# Mutating a minibinder against a TY-Chap domain

The target was a TY-Chap N-terminal domain-containing protein from Actinoplanes.

Target sequence: MNASSWAELTEQLADRLPRLELGDVVILEAPGNRYTELFQLTDGLALDAVSNTFLPPEGQLAAEQEAAMRAKGWQPPDEPDQPNWWLLFRKWPLHSRDATRIAELMVSTLHDVYGVTGPSEVEVRAFKQ

Starting binder: MSEREREFDELSYLFRRNGRQLLEKYIRELEEVIERSRNPEVVEAAEILKEFFEELLDIVERASPEELRDVREAMRYLYQEYREILEEAR

Modelled complex:
Amino acid sequence: MNASSWAELTEQLADRLPRLELGDVVILEAPGNRYTELFQLTDGLALDAVSNTFLPPEGQLAAEQEAAMRAKGWQPPDEPDQPNWWLLFRKWPLHSRDATRIAELMVSTLHDVYGVTGPSEVEVRAFKQ
Amino acid sequence: MSEREREFDELSYLFRRNGRQLLEKYIRELEEVIERSRNPEVVEAAEILKEFFEELLDIVERASPEELRDVREAMRYLYQEYREILEEAR
């Protein structure tokens, strides 16, 4: 994907999500191991977002940033079972409104919490696991 | 879909990636303990635990969902020893 604005990136992602197939993975990644990702399940999506478990020292989330993760609806890490922030969305097929909400969550977390400055810093990778 | 089937679905896709990354992290950290600690009891414990995590890592690559559940449970039981080794190595 190639996007010139956060809104454009979100729209491109939201258009892709309803067309995913079982086992598909989508990762949004910026320098410094800052990522959000999803896994397509039989009846929905499993999402996660990088935590202090894997973030380098200079990128570690402070208490305010962790509060922002919770405010966005992410569930907290529980190492070793769930080392990252996570969310399950158990609804399939995916309504376009829900696709937009999930895309907004994945993209806005990079910007609002991890401090990614622009969509040009974001690499979108998609593959089947 | 039953609750057990949903758990297997989640383990097949979500845990395989995160479990692999976590095991690789733990192995790397234990290698550093082995190289840097001057306490032979800590080094020996780290070597033994590292071997367990390496075995789990080999399994996670090809595991069925049922085997992934076993790996997840094994990591849970070994996690406390891993934390104690890292703390003693400081």
């Amino acid at each position: 994907m190639n996007a010139s604005s956060w809104a454009e990136l979100t729209e491109q992602l939201a258009d892709r999500l309803p067309r995913l197939e079982l086992g598909d993975v989508v990762i949004l990644e910026a320098p410094g191991n800052r990522y959000t990702e999803l896994f397509q399940l039989t009846d929905g999506l499993a999402l996660d977002a990088v935590s202090n478990t894997f973030l380098p020292p200079e990128g570690q989330l402070a208490a305010e940033q962790e509060a922002a993760m919770r405010a966005k609806g992410w569930q907290p890490p529980d190492e070793p079972d769930q080392p990252n922030w996570w969310l399950l969305f158990r609804k399939w097929p995916l309504h376009s409104r829900d696709a937009t909400r999930i895309a907004e969550l994945m993209v806005s977390t990079l910007h609002d919490v991890y401090g990614v400055t622009g969509p040009s810093e974001v690499e979108v990778r998609a593959f089947k696991q | 879909m039953s609750e057990r089937e949903r758990e297997f679905d989640e383990l097949s896709y979500l845990f395989r990636r995160n479990g692999r990354q976590l095991l690789e992290k733990y192995i790397r950290e234990l290698e550093e303990v082995i190289e840097r600690s001057r306490n032979p009891e800590v080094v020996e414990a780290a070597e033994i635990l590292k071997e367990f995590f390496e075995e789990l890592l080999d399994i996670v690559e090809r595991a069925s969902p049922e085997e992934l559940r076993d790996v997840r449970e094994a990591m849970r039981y070994l996690y406390q020893e891993y934390r104690e080794i890292l703390e003693e190595a400081r």

None of these binders was made or assayed, so every structure and binding effect is a prediction.

## R6M+Y13V+N18Q

R6M+Y13V+N18Q was predicted to leave binding essentially unchanged. On binder helix 1, Gln18 kept the hydrogen bond to target Asp48 and reached the Gln82–Asn84 loop, while Val13 picked up target Phe39 and Leu41. The binder's Arg17 lost its salt bridge to target Glu37, perhaps offsetting these gains. The starting design remained the running best.

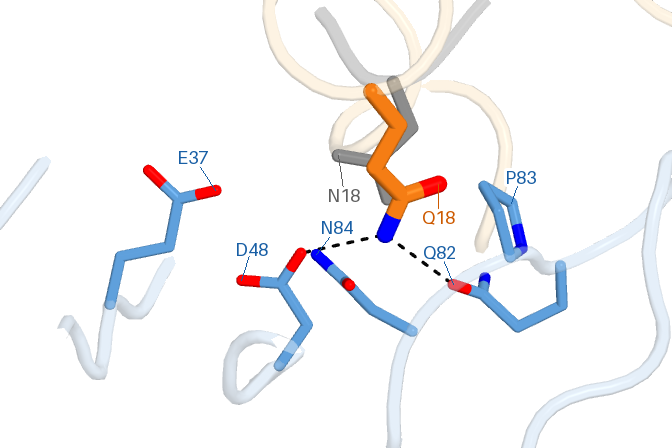
N18Q near target Asp48, Gln82, Pro83 and Asn84, with the old side chain gray, the new one orange and target residues blue. Each close-up shows one of several predicted models, with close polar atoms joined by dashes; the text follows the consensus of the predictions, so the two can differ.

## R6L+R72E

R6L+R72E was predicted to diminish binding. Arg72, on binder helix 3, had formed a salt bridge with target Asp81. Glutamate put like charges together, and the binder shifted. Repulsion was the likely cause, since position 6 made no steady contact before or after.

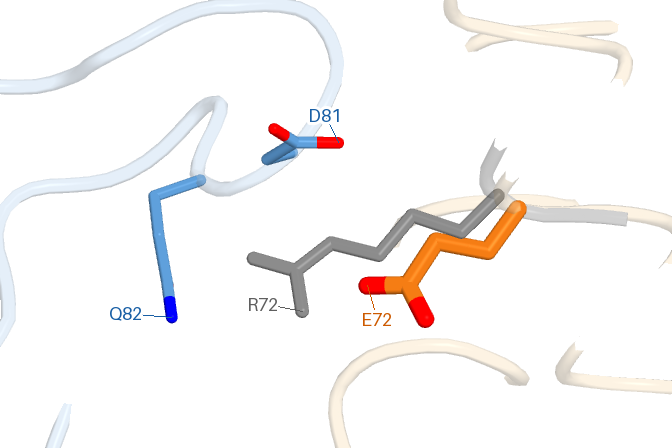
R72E beside target Asp81 and Gln82.

## N18R+L22Y+R76H

A large destabilization of the complex was predicted for N18R+L22Y+R76H. Leu22 on binder helix 1 had nestled among target Phe54, Glu79, Pro80 and Pro83; tyrosine kept only Pro83 and a hydrogen bond to the Pro80 backbone. His76 traded a salt bridge with target Asp81 for a hydrogen bond. Arg18 paired with target Glu37 and Asp48, but apparently could not compensate in the shifted pose.

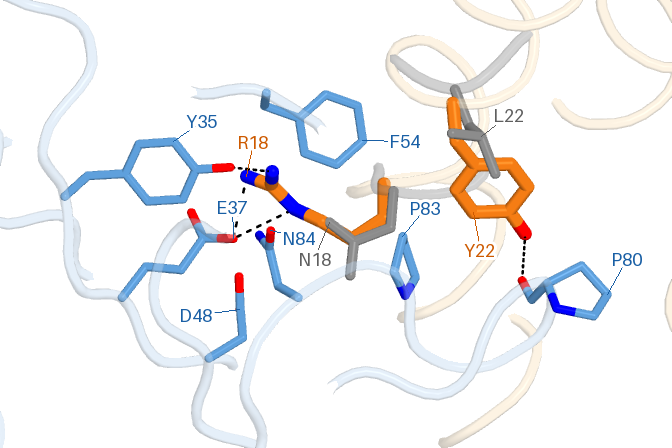
L22Y and N18R among target Tyr35, Glu37, Asp48, Phe54, Pro80 and Pro83.

## D9L+L22V+Y77E

D9L+L22V+Y77E was predicted to destabilize the complex. Binder positions 9 and 77 stayed clear of the target, pointing suspicion at the shorter Val22, which held target Phe54 and Pro83 but missed Glu79 and Pro80. The binder moved, breaking the links from its Glu10 to target Arg90 and its Asn18 to target Asp48.

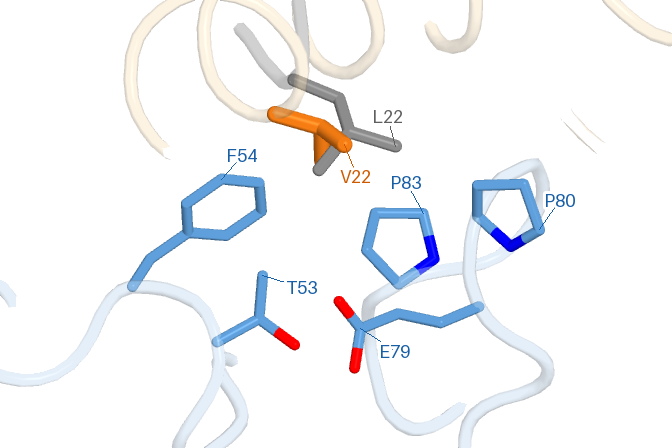
L22V with target Phe54, Glu79, Pro80 and Pro83.

## R6K+D9E+Y26F

Predicted binding held steady with R6K+D9E+Y26F. Without a hydroxyl, the binder's Phe26 still lay against target Glu79 but could not hydrogen-bond to it. The pose shifted, and binder Lys6 and Glu10 found target Thr42 as Glu10 let go of target Arg90.

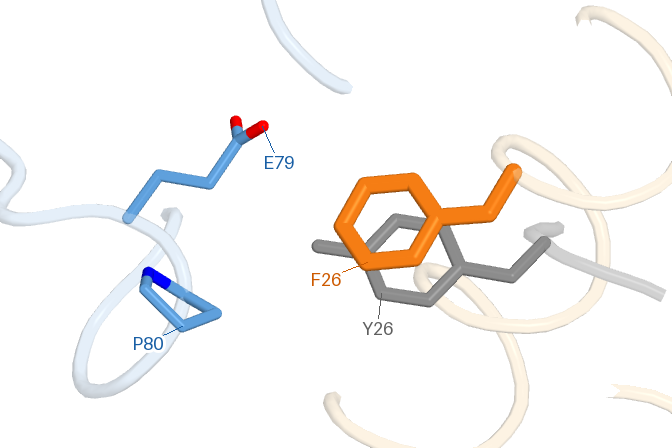
Y26F next to target Glu79 and Pro80.

## R6D+R17I+Y79F

R6D+R17I+Y79F was predicted to diminish binding. The binder's Phe79 preserved the tyrosine's packing on target Glu79 and Pro80, and Asp6 made no lasting contact. Ile17 gave up the salt bridge to target Glu37 and only grazed the strands, while binder Leu14 came off target Phe39. Poorer coverage of this surface may explain the decline.

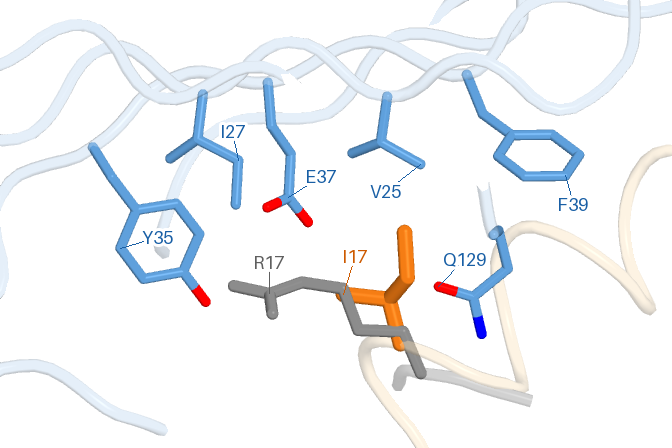
R17I facing target Glu37, Phe39 and Gln129.

## L22G+Y79R

L22G+Y79R was predicted to diminish binding severely. No reliable pose emerged, so the new contacts were unknown. Both original side chains had rested on target Glu79 and Pro80, and glycine would remove that packing at binder position 22 while loosening the helix.

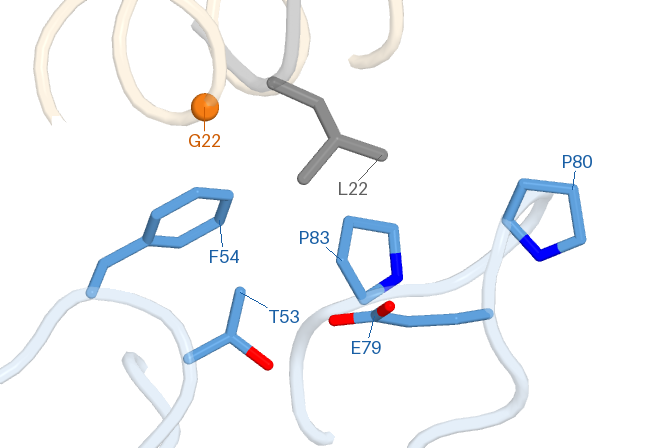
L22G with target Phe54, Glu79, Pro80 and Pro83.

## Y13F+L22F+R72Q

For Y13F+L22F+R72Q, the prediction was a sharply destabilized complex. Again the binder could not be placed with confidence. Its Phe22 may have been too bulky for leucine's niche, and neutral Gln72 could not form a salt bridge with target Asp81, but neither explanation was isolated.

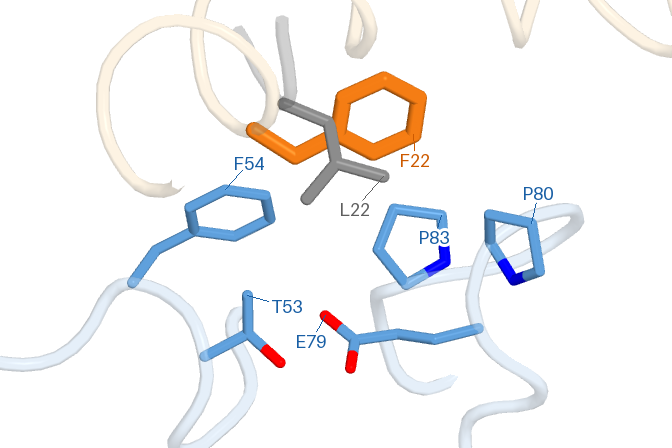
L22F near target Thr53, Phe54, Pro80 and Pro83.

## D9L+Q80K

D9L+Q80K made no appreciable difference to predicted binding. Neither binder position touched the target consistently before or after, although the pose shifted. This also suggested that D9L had been a bystander when it accompanied L22V.

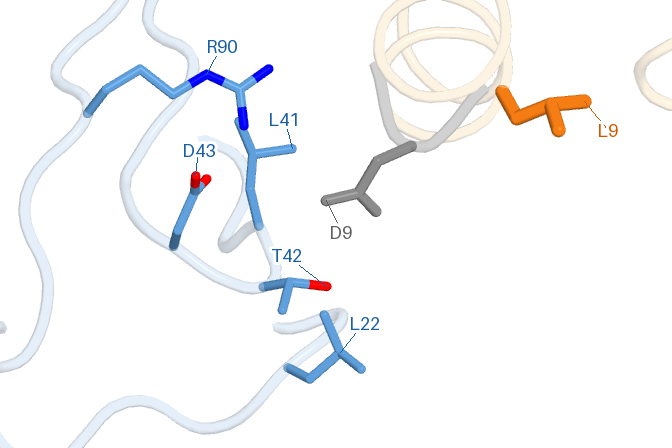
D9L with target Leu41, Thr42, Asp43 and Arg90.

## N18L+L22F+Y79N

N18L+L22F+Y79N was predicted to destabilize the complex greatly. The binder's Leu18 could not hydrogen-bond to target Asp48, its Phe22 touched target Thr53, Phe54 and Pro83 instead of leucine's full site, and its short Asn79 lost steady contact. The displaced binder thus surrendered much of its grip on target Glu79 and Pro80, a plausible reason for the drop.

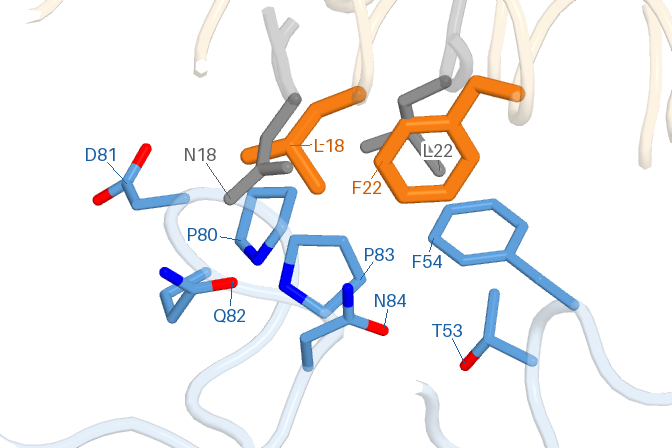
L22F and N18L beside target Thr53, Phe54, Pro80 and Pro83.

## R6L+R72W

With R6L+R72W, the complex was predicted to be about as stable as before. The binder shifted, and its Trp72 leaned on target Asp81 without a salt bridge. Because R6L+R72E differed only here, position 72 appeared to tolerate losing its positive charge better than gaining a negative one.

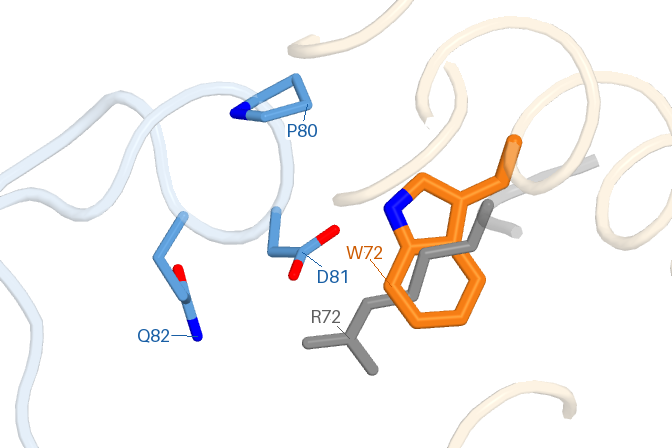
R72W beside target Pro80, Asp81 and Gln82.

## R6F+R17M+K25E

R6F+R17M+K25E was predicted to diminish binding. In a shifted pose, the binder's Met17 replaced the salt bridge with packing on target Glu37 and Phe39, while Phe6 stayed away. Binder Glu25 scarcely reached target Thr53, where lysine had packed, and its charge may have suited this acidic surface poorly.

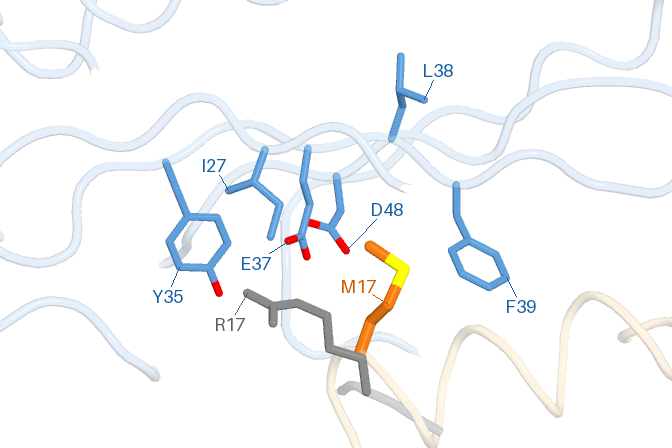
R17M over target Glu37 and Phe39.

## Y13P+Q21K

Y13P+Q21K was predicted to boost binding and became the running best. The binder's Lys21 retained glutamine's packing on target Phe54 and added a hydrogen bond to target Tyr35. Pro13 settled against target Leu41, where tyrosine had made no steady contact. Binder Leu14 and Met75 also gained packing on target Asp48 and Pro80, respectively. Proline usually strains a helix, and either mutation could have supplied the benefit.

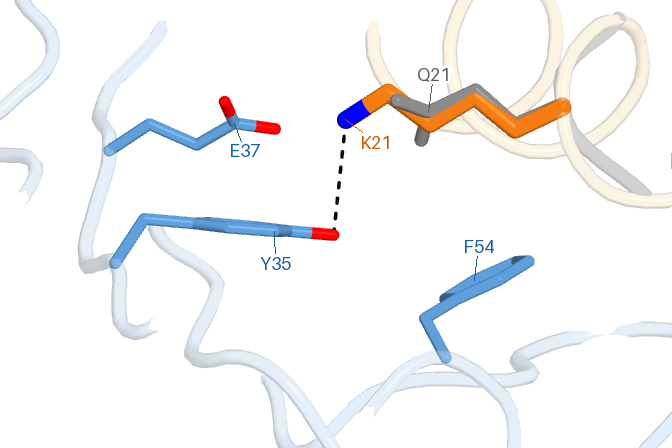
Q21K with target Tyr35, Glu37 and Phe54.

## L22R+Y79Q

Against the new running best, L22R+Y79Q was predicted to diminish binding drastically. The binder's Arg22 kept much of leucine's packing and formed a salt bridge with target Glu79, to which binder Gln79 also hydrogen-bonded. However, the tyrosine's packing disappeared, as did the hydrogen bond from binder Tyr26. Polar partners seemed a poor exchange for nonpolar coverage of this loop.

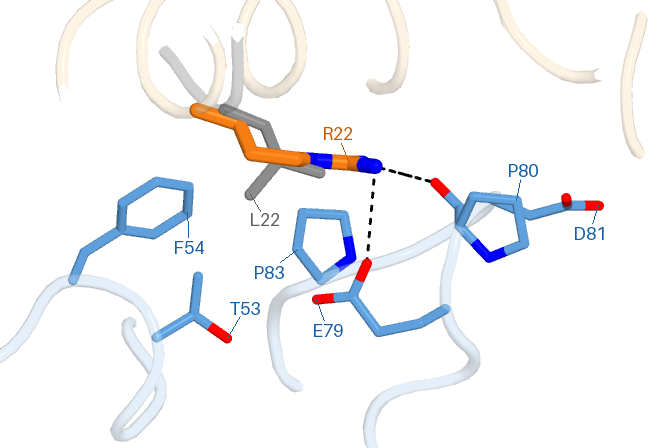
L22R among target Phe54, Glu79, Pro80 and Pro83.

## L14V+R17F+A74T

L14V+R17F+A74T was predicted to stabilize the complex and was carried forward with Y13P+Q21K. The binder's Phe17 packed on target Phe39 and Phe127, removing a positive charge that had sat near target Arg125. Binder Lys21 took over the salt bridge to target Glu37, so aromatic packing probably came at little electrostatic cost.

The smaller Val14 kept target Phe39 but released Asp48, and Thr74 made no steady contact. Binder Pro13 exchanged target Leu41 for a backbone hydrogen bond to target Gln129. The individual contributions remained unresolved.

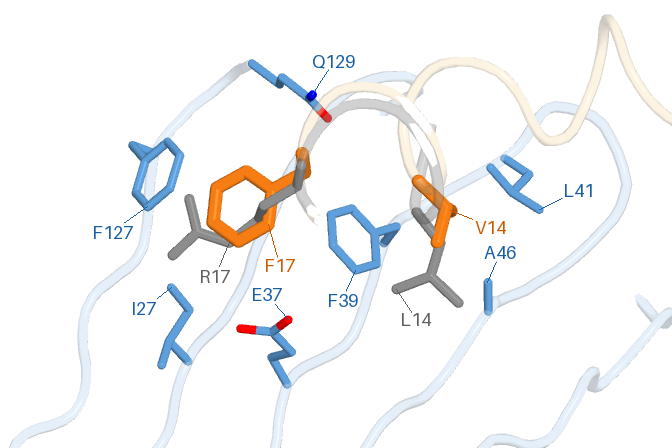
R17F and L14V near target Glu37, Phe39, Leu41 and Phe127.

## F17K+K25F+Y26F

F17K+K25F+Y26F was predicted to destabilize the complex relative to that running best. The binder's Lys17 lost target Phe127 and paired with target Glu37 as Lys21 let go. Binder Phe25 still touched target Thr53, but Phe26 and Leu22 both left target Glu79. Y26F had been tolerated in an earlier mutant, making the lost aromatic packing at position 17 a reasonable, though unproven, culprit.

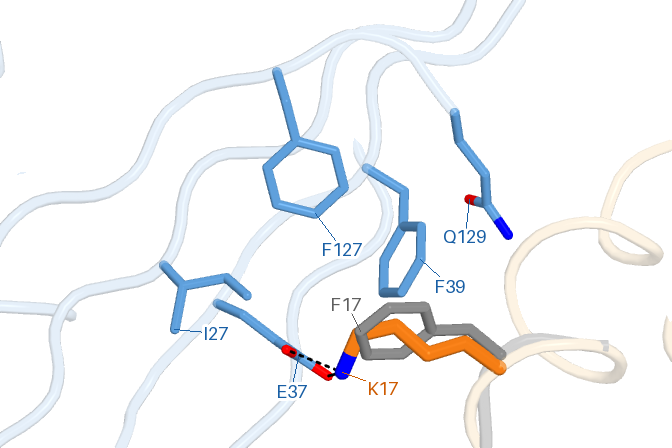
F17K facing target Glu37, Phe39 and Phe127.

## What the target wants from a binder

The best design overall carried Y13P+L14V+R17F+Q21K+A74T. It was predicted to bind far better than the start, with a confidently modelled interface.

Final binder: MSEREREFDELSPVFRFNGRKLLEKYIRELEEVIERSRNPEVVEAAEILKEFFEELLDIVERASPEELRDVRETMRYLYQEYREILEEAR

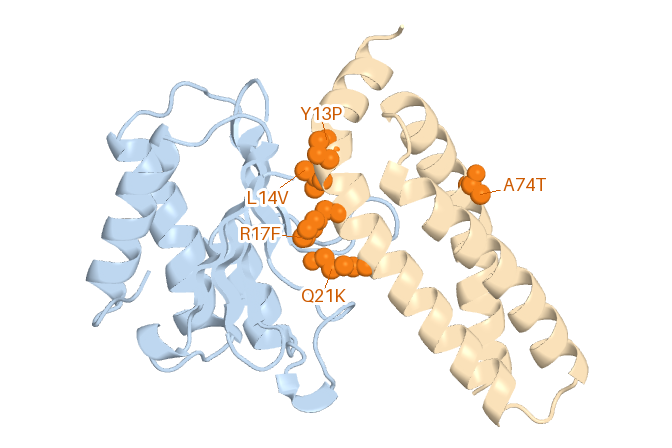
The final complex, with the target pale blue, the binder pale orange and side chains that differ from the start as orange spheres.

The predictions favored nonpolar packing bordered by polar partners for the target's acids. On binder helix 1, that meant leucine at 22 among target Phe54, Glu79, Pro80 and Pro83. It also meant Val14 and aromatic Phe17 over target Phe39, with Pro13 alongside and Lys21 reaching target Tyr35 and Glu37. An amide at binder position 18 suited target Asp48.

On binder helix 3, the models favored an aromatic ring at 79 against target Glu79 and Pro80, and retained Arg76 opposite target Asp81. Binder positions 6 and 9 appeared permissive.

The predictions argued against an acid at binder position 72, a polar replacement for its Tyr79, and any tested substitute for its Leu22. Every mutant that altered Leu22 fared worse, although each also carried other mutations.